A nanobody against a strand surface of a Nocardioides DUF1949 protein

A surface built from β-strands poses a mixed chemical problem: nonpolar side chains, charged groups and backbone amides lie close together, and a binder must cover some without stranding others away from water. On the DUF1949 domain-containing protein from Nocardioides, leucine, valine and glycine share such a surface with histidine, glutamine and acidic residues. The binder here is a nanobody. All structures and effects on binding are computed, and none has been tested by experiment.

The target sequence, possibly one domain of the full protein: MRAALEAAGTRERRLLREVGLEVEHAEAGRVEGELRSRGVELLDVQWGASVHLVLGVAPSDDAATRALLAEVTAGAAEPVALGERWVDVGGVAGA

The starting nanobody: DVQLQASGGGSVQAGGSLRLSCVASQNISSFHYMGWYRQVPGSQRERVALIYFTITLYAGSVEGRFTISRDNAKNSIYLQMNNLKPEDSAVYYCRARGSGDYWGQGTQVTVSS

The two are predicted to dock like this:
Amino acid sequence: MRAALEAAGTRERRLLREVGLEVEHAEAGRVEGELRSRGVELLDVQWGASVHLVLGVAPSDDAATRALLAEVTAGAAEPVALGERWVDVGGVAGA
Amino acid sequence: DVQLQASGGGSVQAGGSLRLSCVASQNISSFHYMGWYRQVPGSQRERVALIYFTITLYAGSVEGRFTISRDNAKNSIYLQMNNLKPEDSAVYYCRARGSGDYWGQGTQVTVSS
Repeated sequence: MRAALEAAGTRERRLLREVGLEVEHAEAGRVEGELRSRGVELLDVQWGASVHLVLGVAPSDDAATRALLAEVTAGAAEPVALGERWVDVGGVAGA
Repeated sequence: DVQLQASGGGSVQAGGSLRLSCVASQNISSFHYMGWYRQVPGSQRERVALIYFTITLYAGSVEGRFTISRDNAKNSIYLQMNNLKPEDSAVYYCRARGSGDYWGQGTQVTVSS
């Protein structure tokens, strides 16, 4: 099966839920670092007076990621569901 | 209560461009979630583009061709659509979320090959 997938080109796609998060600038380095160290995928980070992050979350990890966010931010930040997208294995969204 | 008025749709040949506009009936500068969605008959409405604070997100099928923007002074949200394809034909709806969740009535985009 793996040889057939490689021969046909890898077209595996995964569903990625997009979650928005606003954190205070003073907390953002710590929050970003903790999220990355625990394997959370960050799709975009914008630094300003407040810091805005967009996380990519597999549906199977949704509950665990929300629990982690509550822990890391001490419940201060409210994650916002932004939508979903399909992403090719390797980080590029398929057509 | 906020009302959103979408406009700018029309017919265009493939490869052409259109710019959609969405005007809010009151100040929405504190709204940080704004988007464009599209729907063809018989399908679910799909998100095309989104602004979350300063971050923009696009559906893969339109990335590189469409640009979402906002102008808070005009209470407006825009979608610049370049290199249009027949599969982009749909009714396009704007959405603004903040203290409430509001949708425009839609504007038809038709792209002929």

Residues are numbered sequentially along each chain, not by an antibody convention. In the starting model, the nanobody's Y33 in CDR1 and R47 in the framework hydrogen-bond to the backbone of target L82, and R47 forms a salt bridge with target E18. CDR2 brings L50, Y52, F53, I55 and L57 against the strands. This design is the initial running best.

R97A, in CDR3, scores below the starting design. The arginine only grazes target V80 and A81, yet with alanine the nanobody cannot be placed reliably. The long side chain may contribute more than those light contacts suggest, perhaps by supporting its own loop.

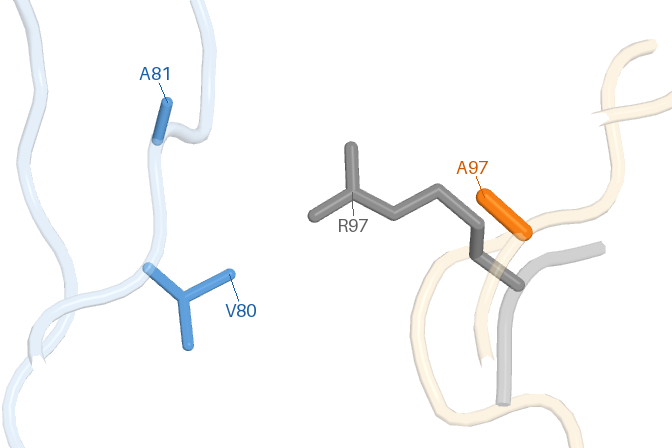
R97A is shown near target V80 and A81, with the old side chain gray, the new one orange and target residues blue. Dashes in these pictures mark polar contacts in a single prediction; the text follows the consensus of the predictions, so the two can differ.

With F53N+I55V, both in CDR2, predicted binding is greatly reduced. The nanobody's F53 rests on target H52, while its I55 spans target D44, Q46, H52 and V54. The variant has no well-defined pose. Losing a ring and a methylene group probably thins the cover over this patch, though the two effects cannot be separated.

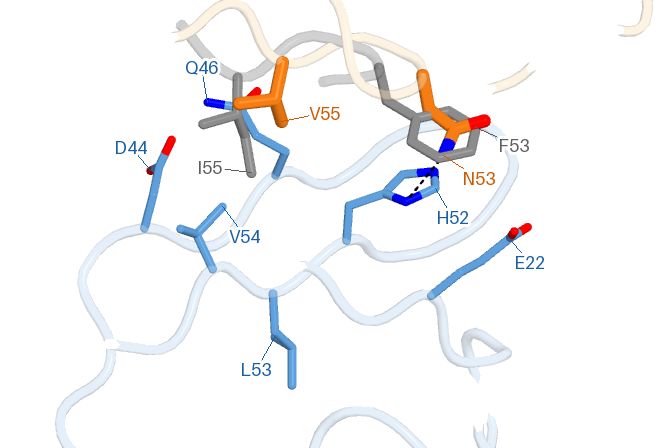
F53N+I55V is shown with target residues including D44, Q46, H52 and V54.

Y52L+I55V is predicted to bind far worse than the running best. The nanobody's Y52 lies over target G20 and L82 and hydrogen-bonds to the backbone of target L21. Glycine leaves room for a flat ring to approach a strand, a fit that leucine may not reproduce. The variant's placement is uncertain, however, and I55V may share the blame.

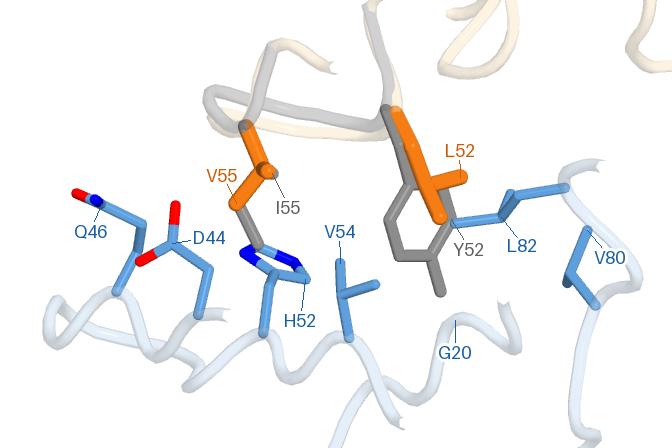
Y52L+I55V is laid onto the earlier pose, beside target G20, Q46, H52, V54 and L82.

Computed binding goes down sharply for F53S+I55G. Serine replaces the ring that meets target H52, and glycine removes the side chain that reaches target D44, Q46, H52 and V54. No dependable pose remains, consistent with lost nonpolar contact and possibly a looser CDR2.

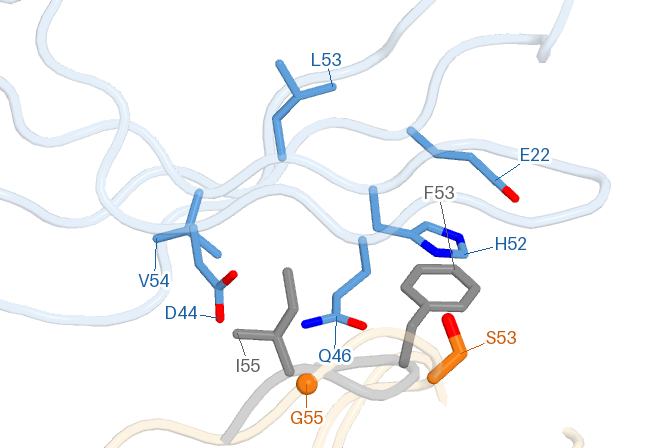
F53S+I55G is overlaid on the earlier pose, near target D44, Q46, H52 and V54.

Y33E+Y52A, which alters both CDR1 and CDR2, scores far below the running best. Both tyrosines touch target L82 and hydrogen-bond to the target's backbone, and without them the model finds no convincing arrangement. Removing two rings while bringing a carboxylate near a leucine is a plausible cause.

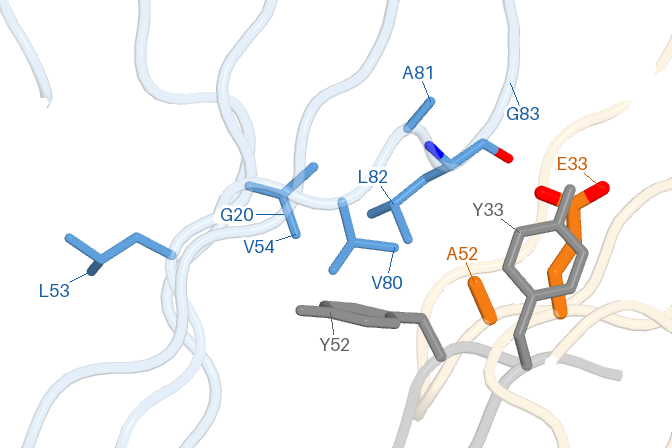
Y33E+Y52A is shown with target residues including G20, V80, A81 and L82.

The single CDR2 mutation L57V greatly reduces predicted binding. The leucine contacts target E18, V54 and L82, whereas the valine variant cannot be positioned with confidence. Valine is also nonpolar but is one carbon smaller, so the loss probably reflects reach or shape.

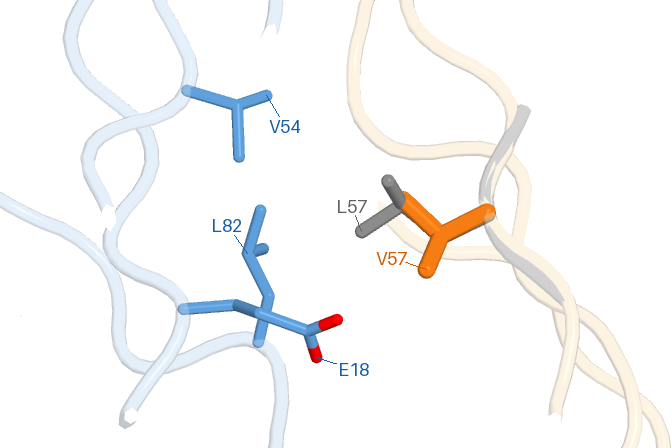
L57V is laid onto the earlier pose, next to target E18, V54 and L82.

For Y52T+I55L, predicted binding is essentially unchanged. The pose, however, is different. The nanobody's T52 touches and hydrogen-bonds to target E41, and its L55 meets target E41 and V87, replacing the contacts around target G20 and H52. The result therefore does not show that the original site tolerates these mutations. The starting design remains the running best.

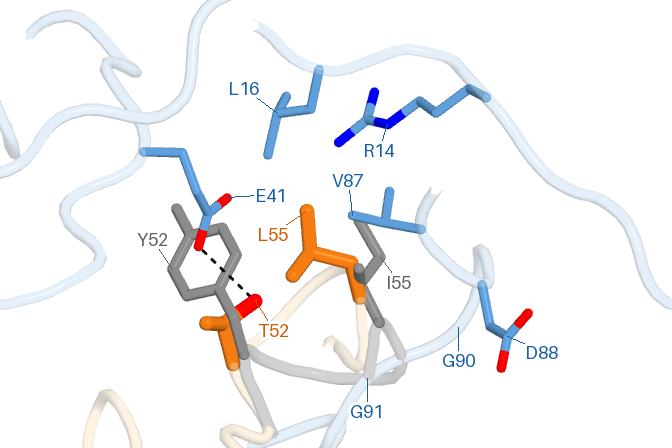
Y52T+I55L is shown near target E41 and V87, with the old binder laid onto the new pose.

T54Q+L57I, in CDR2, scores above the starting design. The nanobody's T54 scarcely reaches target Q46, while the longer glutamine settles against it. At binder position 57, leucine's contacts with target E18, V54 and L82 give way to glancing ones with E18, L82 and R85. The glutamine contact may help, but neither mutation is tested alone, and the contacts do not explain why isoleucine is accepted where valine is not. Both mutations are carried forward.

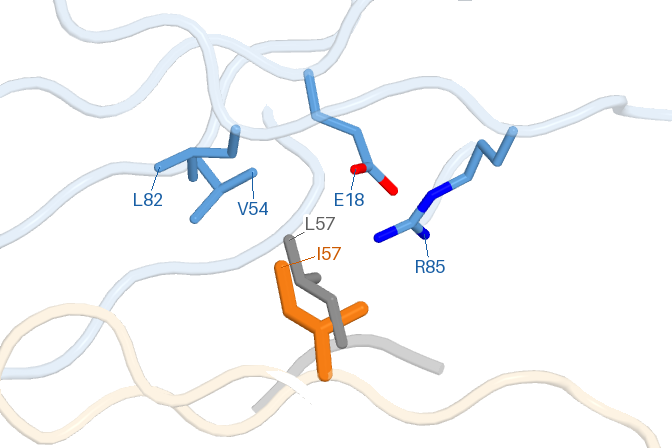
L57I is shown with target E18, V54, L82 and R85.

On this new running best, Y52D sends computed binding steeply down. The tyrosine covers target G20 and L82 and bonds to the L21 backbone; with aspartate, the pose is unresolved. A short, charged side chain is costly to remove from water and probably gains little on this largely nonpolar patch.

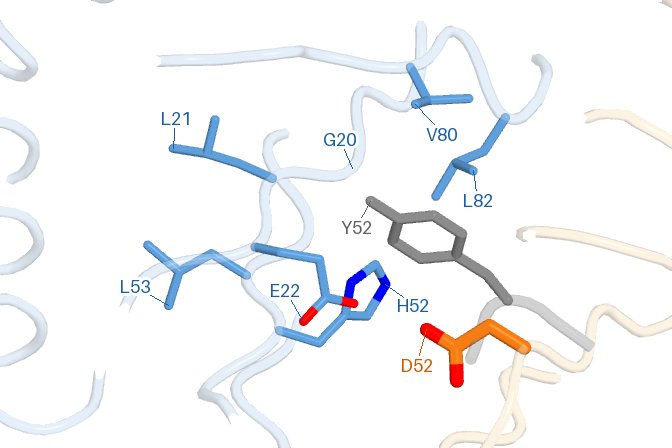
Y52D is shown with target residues including G20, L21, E22 and L82.

F53Y+Q54L is predicted to bind worse than the running best. The ring at binder position 53 keeps its contact with target H52 but loses one with target E22, and leucine takes glutamine's place against target Q46. Either the lost contact or a poorer match to the polar Q46 amide could account for the decline.

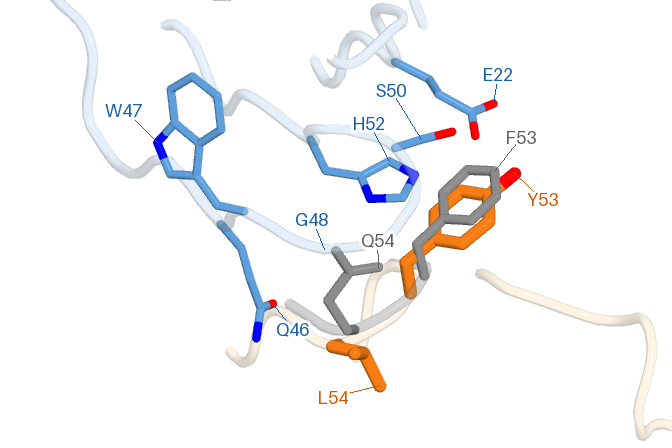
F53Y+Q54L is shown with target residues including E22, Q46 and H52.

Predicted binding is much reduced by I55Q. In the running best, the isoleucine sits against target Q46, H52 and V54, and the glutamine variant has no trustworthy pose. This single mutation suggests that the position needs a nonpolar side chain, even though some of its target neighbors have polar ends.

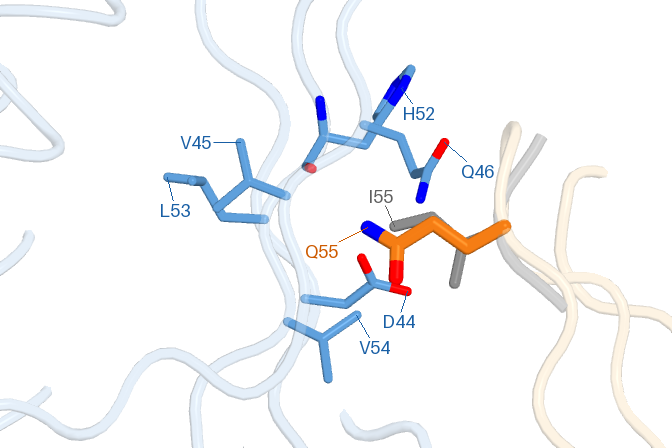
I55Q is overlaid on the earlier pose, beside target D44, Q46, H52 and V54.

Y52R+I57S scores far below the running best. Arginine puts a flexible, charged chain where tyrosine covers target G20 and L82, and serine replaces an isoleucine that brushes target E18, L82 and R85. The model cannot settle on a placement. The result fits a dislike of charge at binder position 52, although the serine may also contribute.

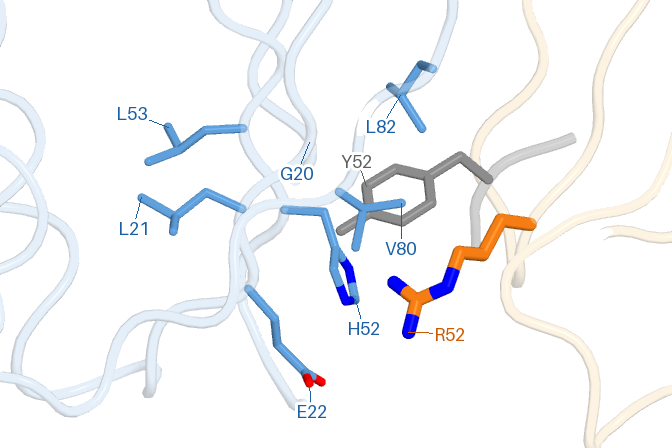
Y52R is laid onto the earlier pose, near target G20, L21, H52 and L82.

With Y33F, in CDR1, computed binding goes up. Removing the hydroxyl ends the hydrogen bond to the backbone of target L82, but the ring stays on that leucine and also reaches target V80. Elsewhere, the nanobody's F53 loses contact with target E22, and its R97 loses a hydrogen bond to the backbone of target A81. An interfacial hydroxyl must repay the cost of leaving water, and this one may not, or it may hold the ring in a poorer position. F33 joins the running best.

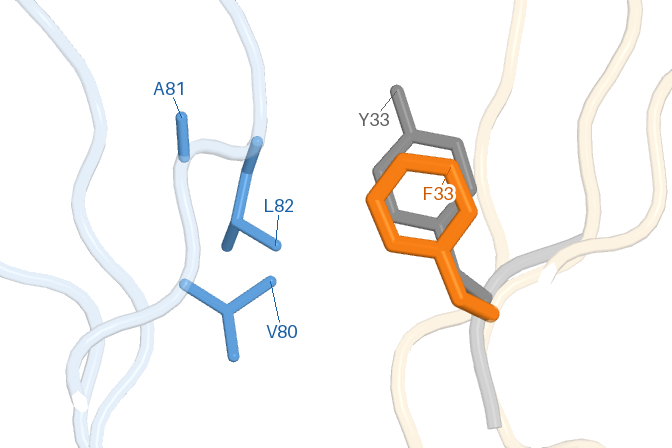
Y33F is shown with target V80, A81 and L82.

L50V+Y52M, in CDR2, is predicted to bind much worse. The nanobody's L50 touches target L82, while its Y52 now contacts target G20, H52 and L82 and still bonds to the L21 backbone. Both replacements are nonpolar, yet no reliable pose emerges, which suggests that size and shape matter as well as hydrophobicity.

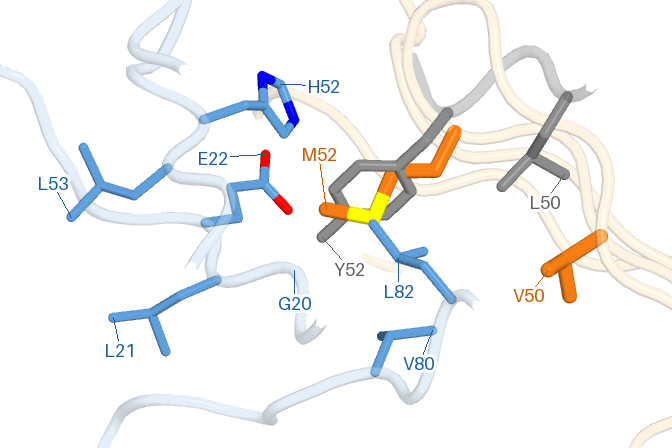
L50V+Y52M is shown with target residues including G20, L21, H52 and L82.

L50V alone also scores far below the running best. Valine makes no consistent contact with the target, where leucine reaches L82. The nanobody's R47 gains a hydrogen bond to the backbone of target E84, and its I57 gains contact with target L82, but these apparently do not compensate. Shortening this one side chain is enough for a large loss, so the effect of Y52M remains unknown.

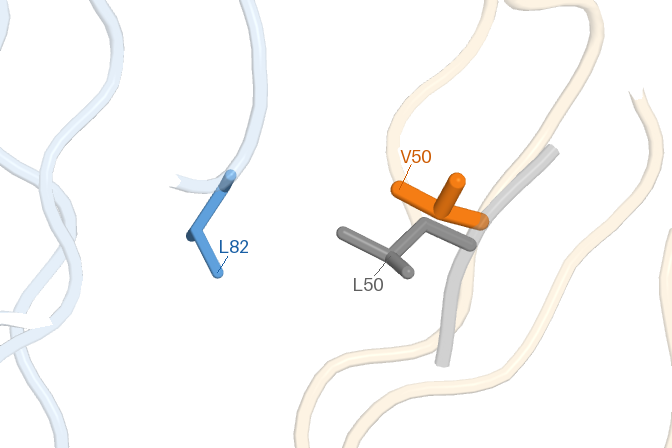
L50V is shown beside target L82.

Predicted binding is improved by Y52W. Tryptophan gives up tyrosine's hydrogen bond to the backbone of target L21, keeps the contacts with G20, H52 and L82, and extends onto L21 and V80. The nanobody's I57 gains contact with target E18, while its F33 loses contact with target V80. The broader indole probably fills the space above the glycine more completely. W52 is carried forward.

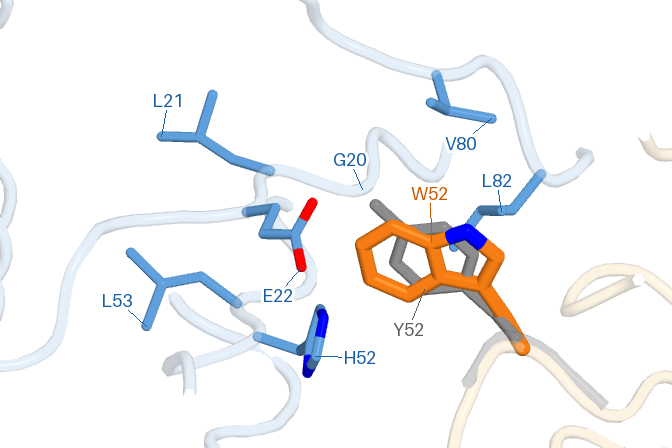
Y52W is shown with target residues including G20, L21, H52, V80 and L82.

F33Y restores the original CDR1 residue, and computed binding goes down sharply. The pose shifts, with the tyrosine hydrogen-bonding to target R85 instead of resting on L82 as phenylalanine does. The nanobody's W52 loses target V80, and its I57 loses target E18. Phenylalanine is thus preferred with either ring at binder position 52, perhaps because a hydroxyl's need for a partner competes with the best nonpolar fit.

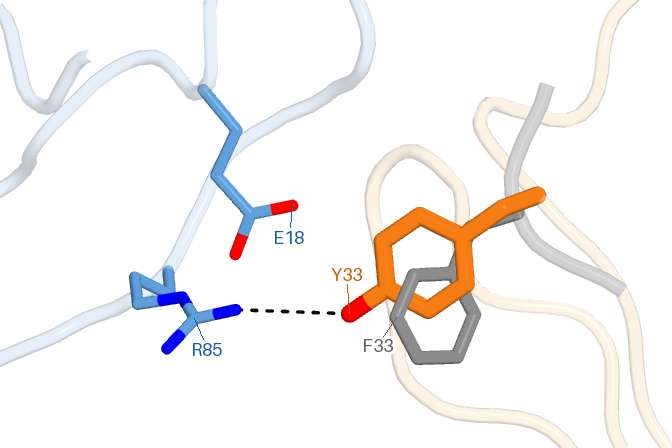
F33Y is shown near target E18 and R85, with the old binder laid onto the new pose.

L50G+Y58F, in CDR2, scores far below the running best. Glycine loses the leucine's contact with target L82, and neither ring at binder position 58 has a lasting contact with the target. Given the result for L50V, the missing leucine is the likelier cause, though Y58F is not tested separately.

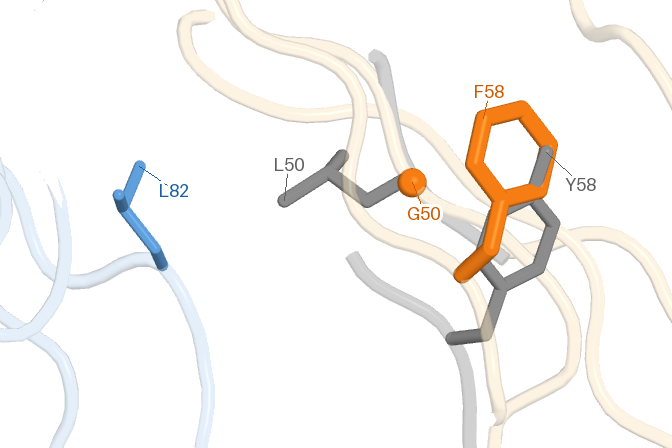
L50G+Y58F is shown with target L82.

For L50F+Y58F, predicted binding is greatly reduced. Phenylalanine at binder position 50 still touches target L82, but the nanobody's I57 loses its contact with target E18. That small change does not readily explain so large a drop. The ring may crowd its neighbors, or Y58F may have an indirect cost.

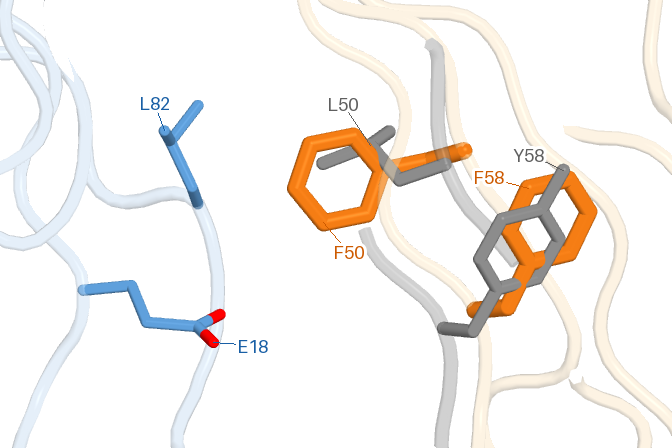
L50F+Y58F is shown with target E18 and L82.

The best design overall carries Y33F+Y52W+T54Q+L57I. It is predicted to bind far better than the starting nanobody, and its interface is modeled with confidence.

The final sequence: DVQLQASGGGSVQAGGSLRLSCVASQNISSFHFMGWYRQVPGSQRERVALIWFQITIYAGSVEGRFTISRDNAKNSIYLQMNNLKPEDSAVYYCRARGSGDYWGQGTQVTVSS

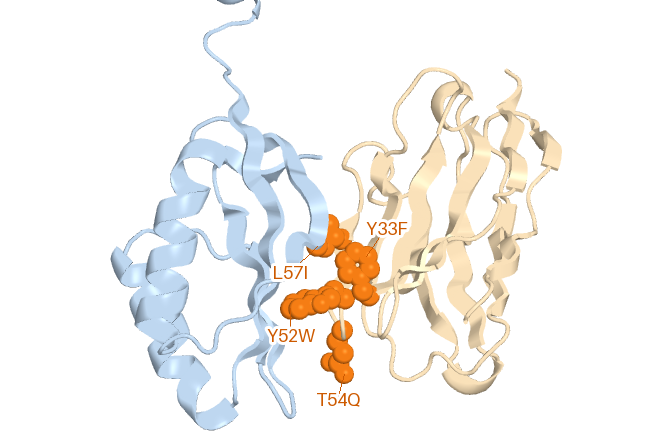
The whole final complex is shown with the target pale blue, the binder pale orange and the side chains that differ from the start as orange spheres.

The predictions favor a binder that surrounds target L82 with well-fitted nonpolar side chains and covers the space over target G20. On the nanobody, this means phenylalanine at 33, leucine at 50 and a broad aromatic ring at 52, where tryptophan is the best of those tried. At both 33 and 52, the preferred residue gives up a hydrogen bond to the target's backbone. The nanobody's R47 retains its salt bridge with target E18 and its bond to the L82 backbone, although no variant tests their worth.

On the neighboring patch, the predictions favor keeping the binder's F53 against target H52 and its I55 across target Q46, H52 and V54. The binder's Q54 and I57 are supported only as a pair, and its R97 is preferable to alanine despite little direct contact. The changes to avoid are small or charged residues at binder position 52, a polar residue at 55, shortened side chains at 50 or 57, and a hydroxyl on the ring at 33. Extra bulk at 50 is also suspect: in these models, a nonpolar side chain appears to help only when its shape matches the space available.